# Tuning a minibinder against GDP-mannose pyrophosphatase

A surface crowded with charges is awkward to bind, because each charged group that gives up water needs a suitable partner in return. This site on a GDP-mannose pyrophosphatase from Bdellovibrionota mixes many acidic side chains with a few basic ones and small nonpolar patches. The starting design was a 69-residue minibinder with three helices and a C-terminal tail.

Target sequence: MTLPKIVSTEPLFSGPAFDIHRETVEFDENRRFERDILKHPGAVVIVPMIADQRFIMLRQYRHALREFILEFPAGTLEPNEDPLVCAKRELIEETGYAASEWKDLGTLYPAPGFCNEIQYCYLASNLSPAHANKDEDEIIESLELSRDEIEAYIKNNQLRDAKSIALLLRLDIYQGAR

Starting binder sequence: MKLTREELVKKLEELDEEYQKARALFEAGKEEPKQAGKMKRIRRKMRKLLRGNPASKKTRKKYGGVIKY

Here is the predicted structure of the unmutated complex.
């Protein structure tokens, strides 16, 4: 099966975090349509396991929702940054912990209908305190939660972040716990 | 006190050089917590410069793109 062709691209917006392009797509000689696509540099998501079945999550302000939400740490890739390197950096920056064990949890497509973001996901284990400047953490609240507490938040609709929920399933599958 | 566009770009280039040095040490596994802290502080300085001074769209895209969404 061959992909439809992009026959033209028009930049509509260029911002510090993403671009929007209008792409004209051709399925065959007489069928064309336009798609406005958010171009995102990619992100990492880290599941920090501080002890068996205990995790660090963040309460993070998300301006698009005007809400503080519960989620696993995440960060945007820098230009030409390897995803694992980014994950290590973001874990320290957001939680103040470094990790000595890293396991690939695969990728996620958070909004494939209009955005090409890929989230590279990792399990981080064997955490230790890092000597990052704590004064810079004023807006981020970290929480240590058990698996049971996280599942209760899912049940009562207090954890609604898609990537965080998906990674609990991935963790079970990749560790063979089902 | 506002910077000209040329002065802003020069300061951002200097900060980017410092950032890339810290990043290289971080990628080499050297003093990872310290280097992560340096990278974070340098990015904060760059954001403050961009908020305080007029910049072209190209400059904002090149230096301002670490906003969490």
């Amino acid at each position: 099966m061959t992909l439809p062709k992009i026959v033209s691209t028009e930049p509509l917006f260029s911002g510090p975090a993403f671009d929007i392009h209008r792409e004209t797509v051709e399925f065959d000689e007489n069928r064309r349509f336009e798609r406005d696509i958010l171009k995102h540099p990619g992100a990492v998501v880290i599941v920090p396991m501080i002890a068996d079945q205990r995790f660090i999550m963040l309460r993070q302000y998300r301006h698009a929702l005007r809400e503080f939400i519960l989620e696993f740490p995440a960060g945007t890739l820098e230009p030409n940054e390897d995803p694992l390197v980014c994950a290590k950096r973001e874990l320290i920056e957001e939680t103040g912990y470094a990790a000595s064990e890293w396991k690939d949890l695969g990728t996620l497509y958070p909004a494939p209908g209009f955005c090409n973001e890929i989230q590279y996901c990792y399990l981080a284990s064997n955490l230790s305190p890092a000597h990052a400047n704590k004064d810079e953490d004023e807006i981020i609240e970290s929480l240590e939660l058990s698996r049971d507490e996280i599942e209760a938040y899912i049940k009562n609709n207090q954890l609604r972040d898609a990537k965080s929920i998906a990674l609990l399933l991935r963790l079970d599958i990749y560790q063979g716990a089902r | 006190m506002k910077l000209t566009r040329e002065e802003l770009v020069k300061k951002l280039e200097e900060l980017d050089e410092e950032y890339q040095k810290a990043r290289a040490l971080f990628e080499a596994g050297k003093e990872e917590p310290k280097q992560a802290g340096k990278m974070k502080r340098i990015r904060r300085k760059m954001r403050k410069l961009l908020r305080g001074n007029p910049a072209s769209k190209k400059t904002r895209k090149k230096y301002g793109g670490v906003i969490k969404y």

All structures and effects described here were computed, by predicting each complex and evaluating its interface, and none was measured. Each trial was built on the running best and compared with it.

## 1. R23S

R23S, in the binder's first helix, was disfavored by the calculation. Arg23 had hydrogen-bonded to the backbone of the target's Pro79 and Asn80 and rested against Glu81. With serine, the complex could not be modelled reliably. Such a short side chain probably could not reach that loop. The starting design remained the running best.

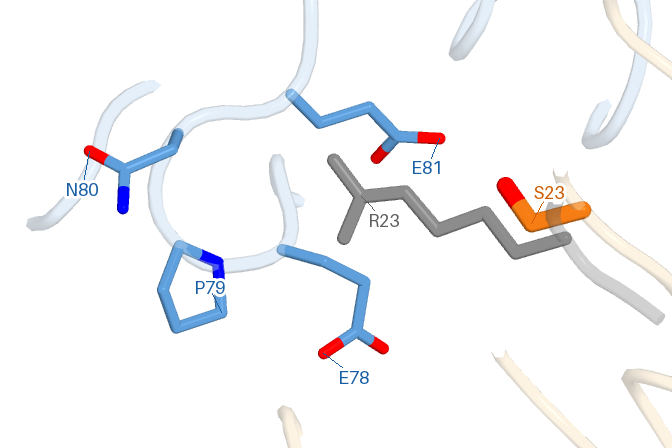
R23S near Glu78, Pro79, Asn80 and Glu81, with the old side chain in gray, the new one in orange and target residues in blue. Dashes in these pictures mark polar contacts in a single prediction; only those that persist from model to model count as bonds in the text.

## 2. Y19K

Predicted affinity decreased with Y19K, also in the first helix. Tyr19 had both lain against the target's Glu78 and hydrogen-bonded to it. Lysine might seem a natural partner for glutamate, but the variant had no dependable placement on the target. A flexible charged chain may be a poor substitute for a rigid ring that positions its own hydroxyl. Tyrosine stayed.

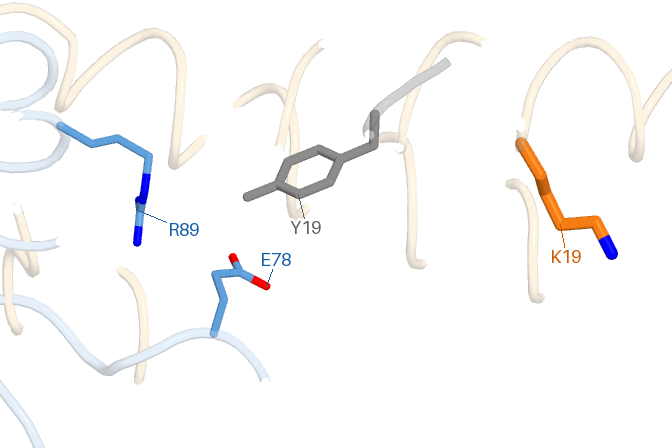
Y19K laid onto the earlier design's pose, with the target's Glu78 and Arg89.

## 3. E27I

The predicted effect of E27I was negative. Glu27, in the first helix, had leaned on the target's Val85, which might suggest a place for a hydrophobic residue. Yet isoleucine left the binding geometry uncertain, so there were no trustworthy new contacts to explain the loss. Glutamate was retained.

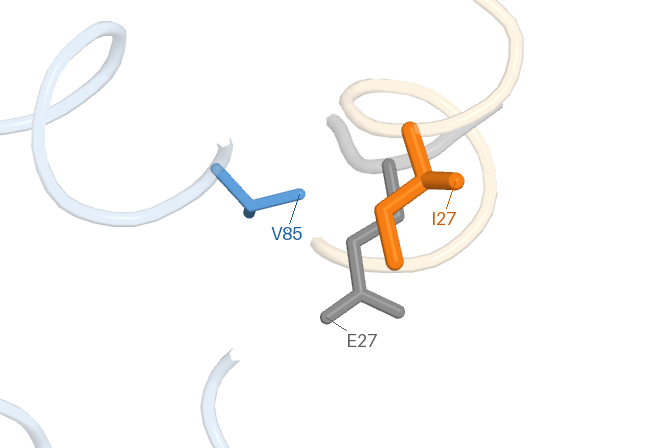
E27I beside the target's Val85.

## 4. R41K

R41K, in the second helix, left predicted affinity essentially unchanged. Arg41 had only grazed the target's Asn133, and lysine brushed Asn133 and Asp135 just as lightly. Keeping the charge at so peripheral a position apparently altered little, and the mutation was not adopted.

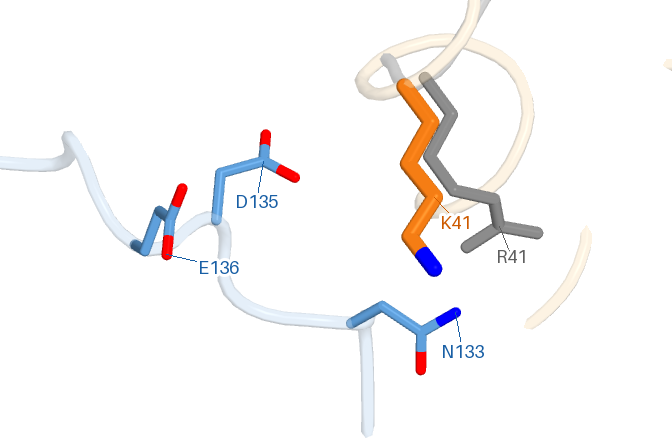
R41K with the target's Asn133, Asp135 and Glu136.

## 5. R43K

The calculation favored R43K, in the second helix. Arg43 had formed a salt bridge with the target's Glu78, whereas lysine bridged both Glu78 and Glu93, despite approaching the like charge of Arg89. Elsewhere, the binder's Arg23 gained a salt bridge to Glu78, and its Lys61 settled against Gly15.

Lysine's compact ammonium group may fit between the carboxylates better than arginine's broad guanidinium. The same exchange that was neutral at the rim mattered here, and this variant became the running best.

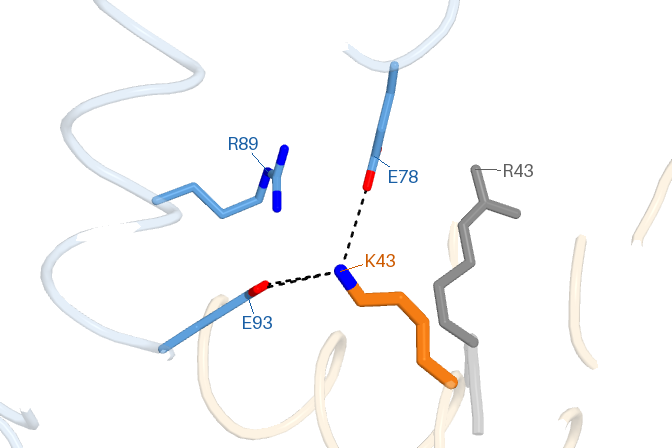
R43K among the target's Glu78, Arg89 and Glu93.

## 6. G65W

Predicted affinity increased greatly with G65W, in the third helix. Gly65 had scarcely reached the target's Pro16, while tryptophan lay against Glu78 and Pro79. Contacts of the binder's tail seen in the starting design also returned: Ile67 met Pro16, and Tyr69 met Ala17 and made a backbone hydrogen bond to Arg62. The binder's Lys61 lost a hydrogen bond to Ser14 and its contact with Gly15.

Proline rings and the methylene groups of glutamate are good partners for an aromatic face, so the indole probably covered surface that glycine had left unused. Trp65 joined Lys43 in the running best.

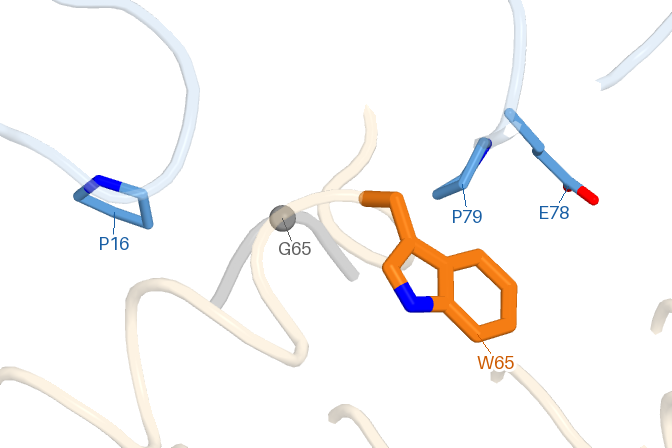
G65W with the target's Pro16, Glu78 and Pro79.

## 7. Y69Q

Y69Q, at the binder's C-terminus, had no clear predicted effect. Glutamine preserved the contact with the target's Ala17, although the backbone hydrogen bond to Arg62 disappeared. Neither that bond nor the aromatic ring seemed decisive at this chain end. The running best kept tyrosine.

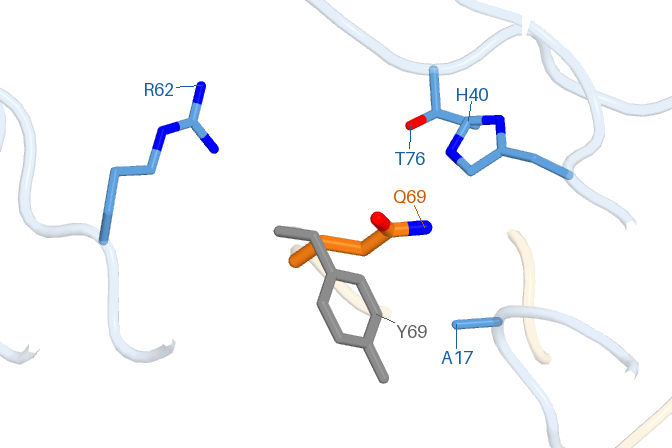
Y69Q with the target's Ala17, His40, Arg62 and Thr76.

## 8. F26L

F26L, in the first helix, was disfavored by the calculation. Phe26 had nestled against Val85, Lys88, Arg89 and Ile92 on a target helix, but leucine only skimmed Val85 and Arg89. The binder's Arg23 also lost its salt bridge to Glu78.

The stems of lysine and arginine are hydrocarbon, so this patch is more nonpolar than its sequence suggests. Leucine was apparently too small to cover it, and phenylalanine stayed.

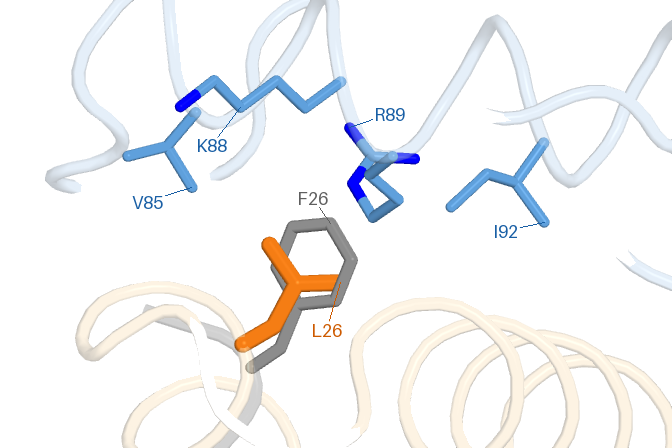
F26L facing the target's Val85, Lys88, Arg89 and Ile92.

## 9. R23H/R51D

Together, R23H and R51D had a positive predicted effect. In the first helix, His23 gave up arginine's salt bridge to the target's Glu78 and its hydrogen bonds to the Pro79 and Asn80 backbone. It still rested against Glu81 and now hydrogen-bonded to it. In the second helix, Arg51 had made only glancing contact with the target's Asp137, and Asp51 had no persistent partner.

Histidine evidently could reach the loop, as serine probably could not. Neither mutation was tested alone, however, so the gain could not be assigned to either. Both entered the running best.

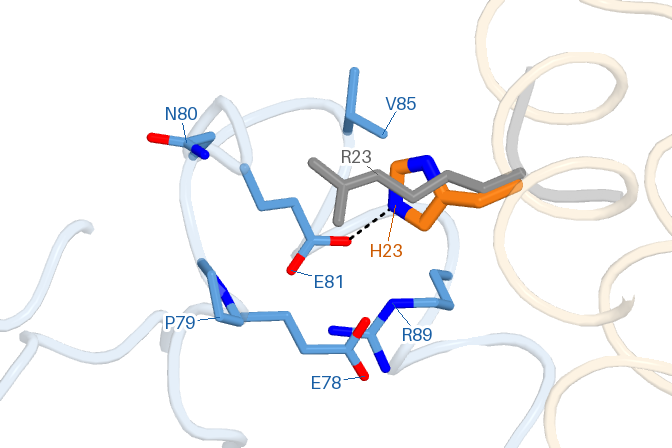
R23H with the target's Glu78, Pro79, Asn80, Glu81, Val85 and Arg89.

## 10. F26H

Predicted affinity fell sharply with F26H. Histidine hydrogen-bonded to the backbone of the target's Val85 and Arg89 and stayed against Lys88 and Arg89, but lost phenylalanine's nonpolar contacts with Val85 and Ile92. The binder's second helix also changed partners: Ala36 left Ile92 for Ala130, which Pro33 no longer touched.

New hydrogen bonds need not repay the cost of burying a polar group. Taken with leucine, this suggested that the position needs both size and hydrophobicity. Phe26 was retained.

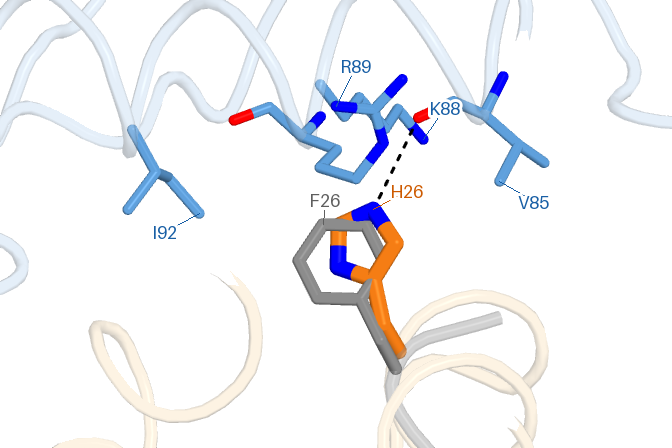
F26H against the target's Val85, Lys88, Arg89 and Ile92.

## 11. K68F

The predicted effect of K68F, in the binder's tail, was negative. Lys68 had formed a salt bridge with the target's Glu94, and phenylalanine lay against Ala17 instead. Contact with a small methyl group probably could not replace the charge pair, so lysine was kept.

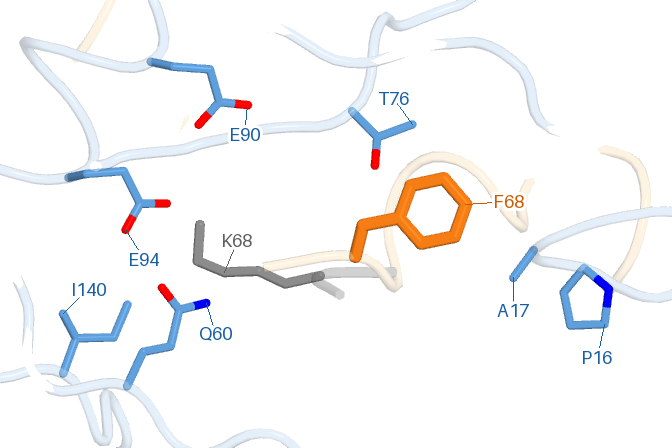
K68F with the target's Pro16, Ala17, Gln60, Thr76, Glu90, Glu94 and Ile140.

## 12. P33K

The calculation was indifferent to P33K, in the second helix. Lysine maintained proline's contact with the target's Ala130 and added a hydrogen bond to the backbone of Pro129. A bond at the edge of an interface competes with water, which may explain why it brought no clear gain. The running best was unchanged.

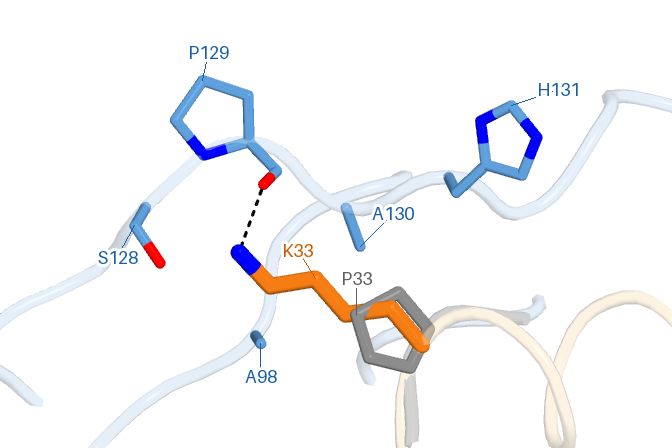
P33K with the target's Ala98, Ser128, Pro129, Ala130 and His131.

## 13. G37L

With G37L, also in the second helix, predicted affinity stayed about the same. Gly37 had sat just within reach of the target's His131, and leucine found no lasting contact. Unlike the bulk added at position 65, this side chain apparently had no surface to cover. It was not carried forward.

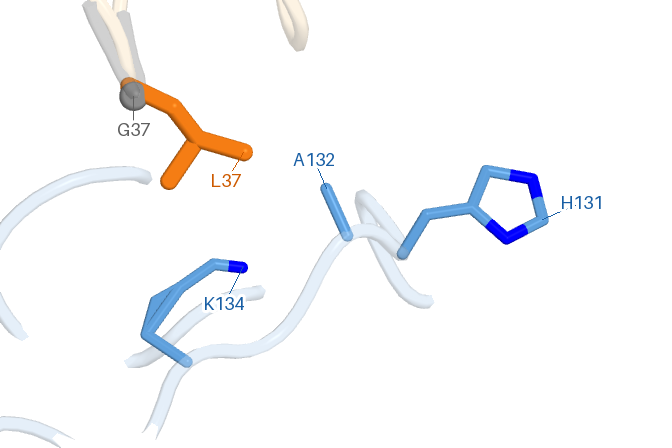
G37L near the target's His131, Ala132 and Lys134.

## 14. K61Q/W65F

K61Q/W65F, both in the third helix, decreased predicted affinity. Lys61 had formed a salt bridge with the target's Asp19 and a hydrogen bond to the Gly15 backbone, whereas glutamine merely brushed Ser14, Gly15, Pro16 and Asp19. Phe65 kept tryptophan's contacts with Glu78 and Pro79.

The lost charge pair was a plausible cause, but the smaller ring could also have contributed, and this trial could not separate them. Neither mutation was kept.

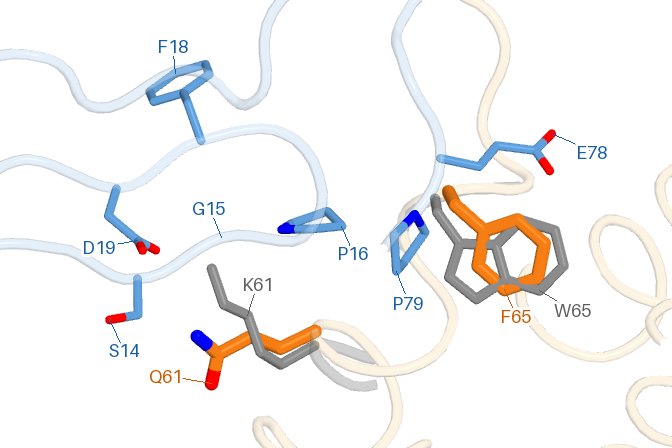
K61Q/W65F with the target's Ser14, Gly15, Pro16, Phe18, Asp19, Glu78 and Pro79.

## 15. K43V

K43V was strongly disfavored by the calculation. Lysine's salt bridges to the target's Glu78 and Glu93 vanished, and valine made no stable contact. Removing the like charge near Arg89 evidently did not compensate. Arginine, lysine and valine together pointed to a need for reach and positive charge here, and Lys43 stayed.

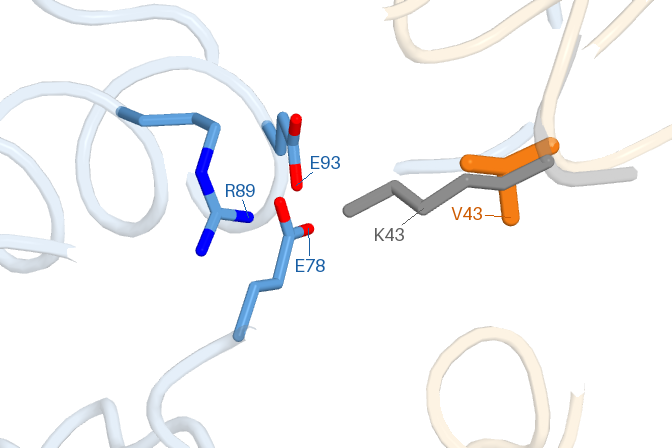
K43V with the target's Glu78, Arg89 and Glu93.

## 16. E27L

E27L lowered predicted affinity. Leucine touched the target's Val85 as glutamate had, while the binder's His23 no longer lay against Glu81. Both hydrophobic replacements at position 27 thus fared worse. The carboxylate may suit the basic residues of that target helix, but no such contact was seen and the reason remained unclear. Glu27 was kept.

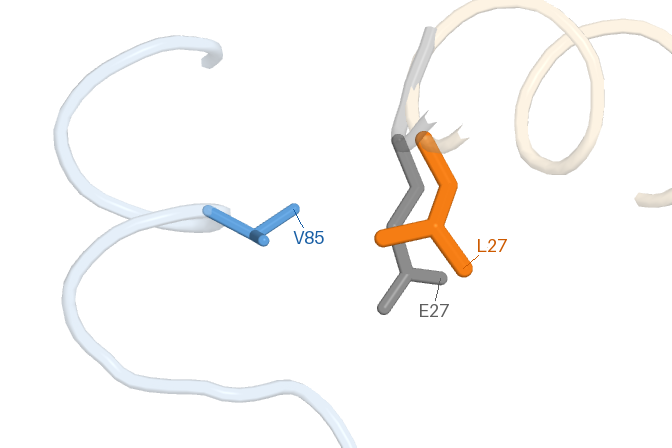
E27L beside the target's Val85.

## What the predictions favor at this site

The best design overall came from trial 9 and carried R23H/R43K/R51D/G65W. Its interface was modelled with confidence, and the calculation favored it greatly over the starting design.

Final binder sequence: MKLTREELVKKLEELDEEYQKAHALFEAGKEEPKQAGKMKRIKRKMRKLLDGNPASKKTRKKYGWVIKY

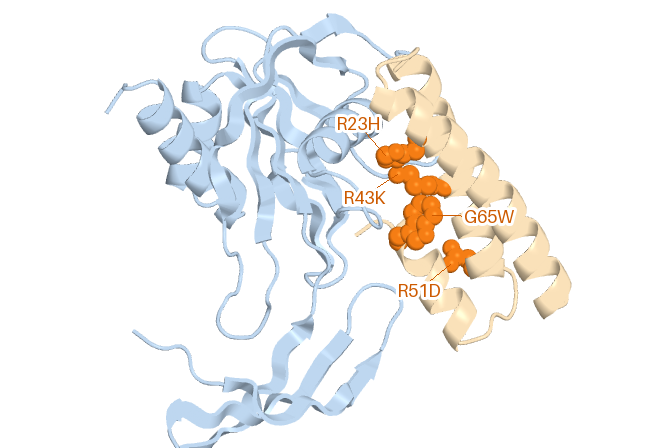
The final complex, with the target in pale blue, the binder in pale orange and side chains that differ from the start as orange spheres.

The predictions favor broad aromatic side chains at the nonpolar patches. The binder's Phe26 covered the target's Val85, Ile92 and the stems of Lys88 and Arg89, while Trp65 covered Glu78 and Pro79.

They also favor well-placed positive charges: the binder's Lys43 between the target's Glu78 and Glu93, Lys68 at Glu94, and probably Lys61 at Asp19. The binder's Lys40 paired with the target's Glu138 in the final model, but was never varied. Along the target's loop from Glu78 to Glu81, the preferred binder residues were hydrogen-bond donors with enough reach, Tyr19 and His23, although histidine was tested only alongside Asp51.

The calculations argue against a smaller or polar residue at binder position 26, serine at 23, lysine at 19, aliphatic replacements for Glu27, and trading the lysine salt bridges for nonpolar side chains. Positions 33, 37, 41 and 69 tolerated the substitutions tried but offered no clear predicted gain.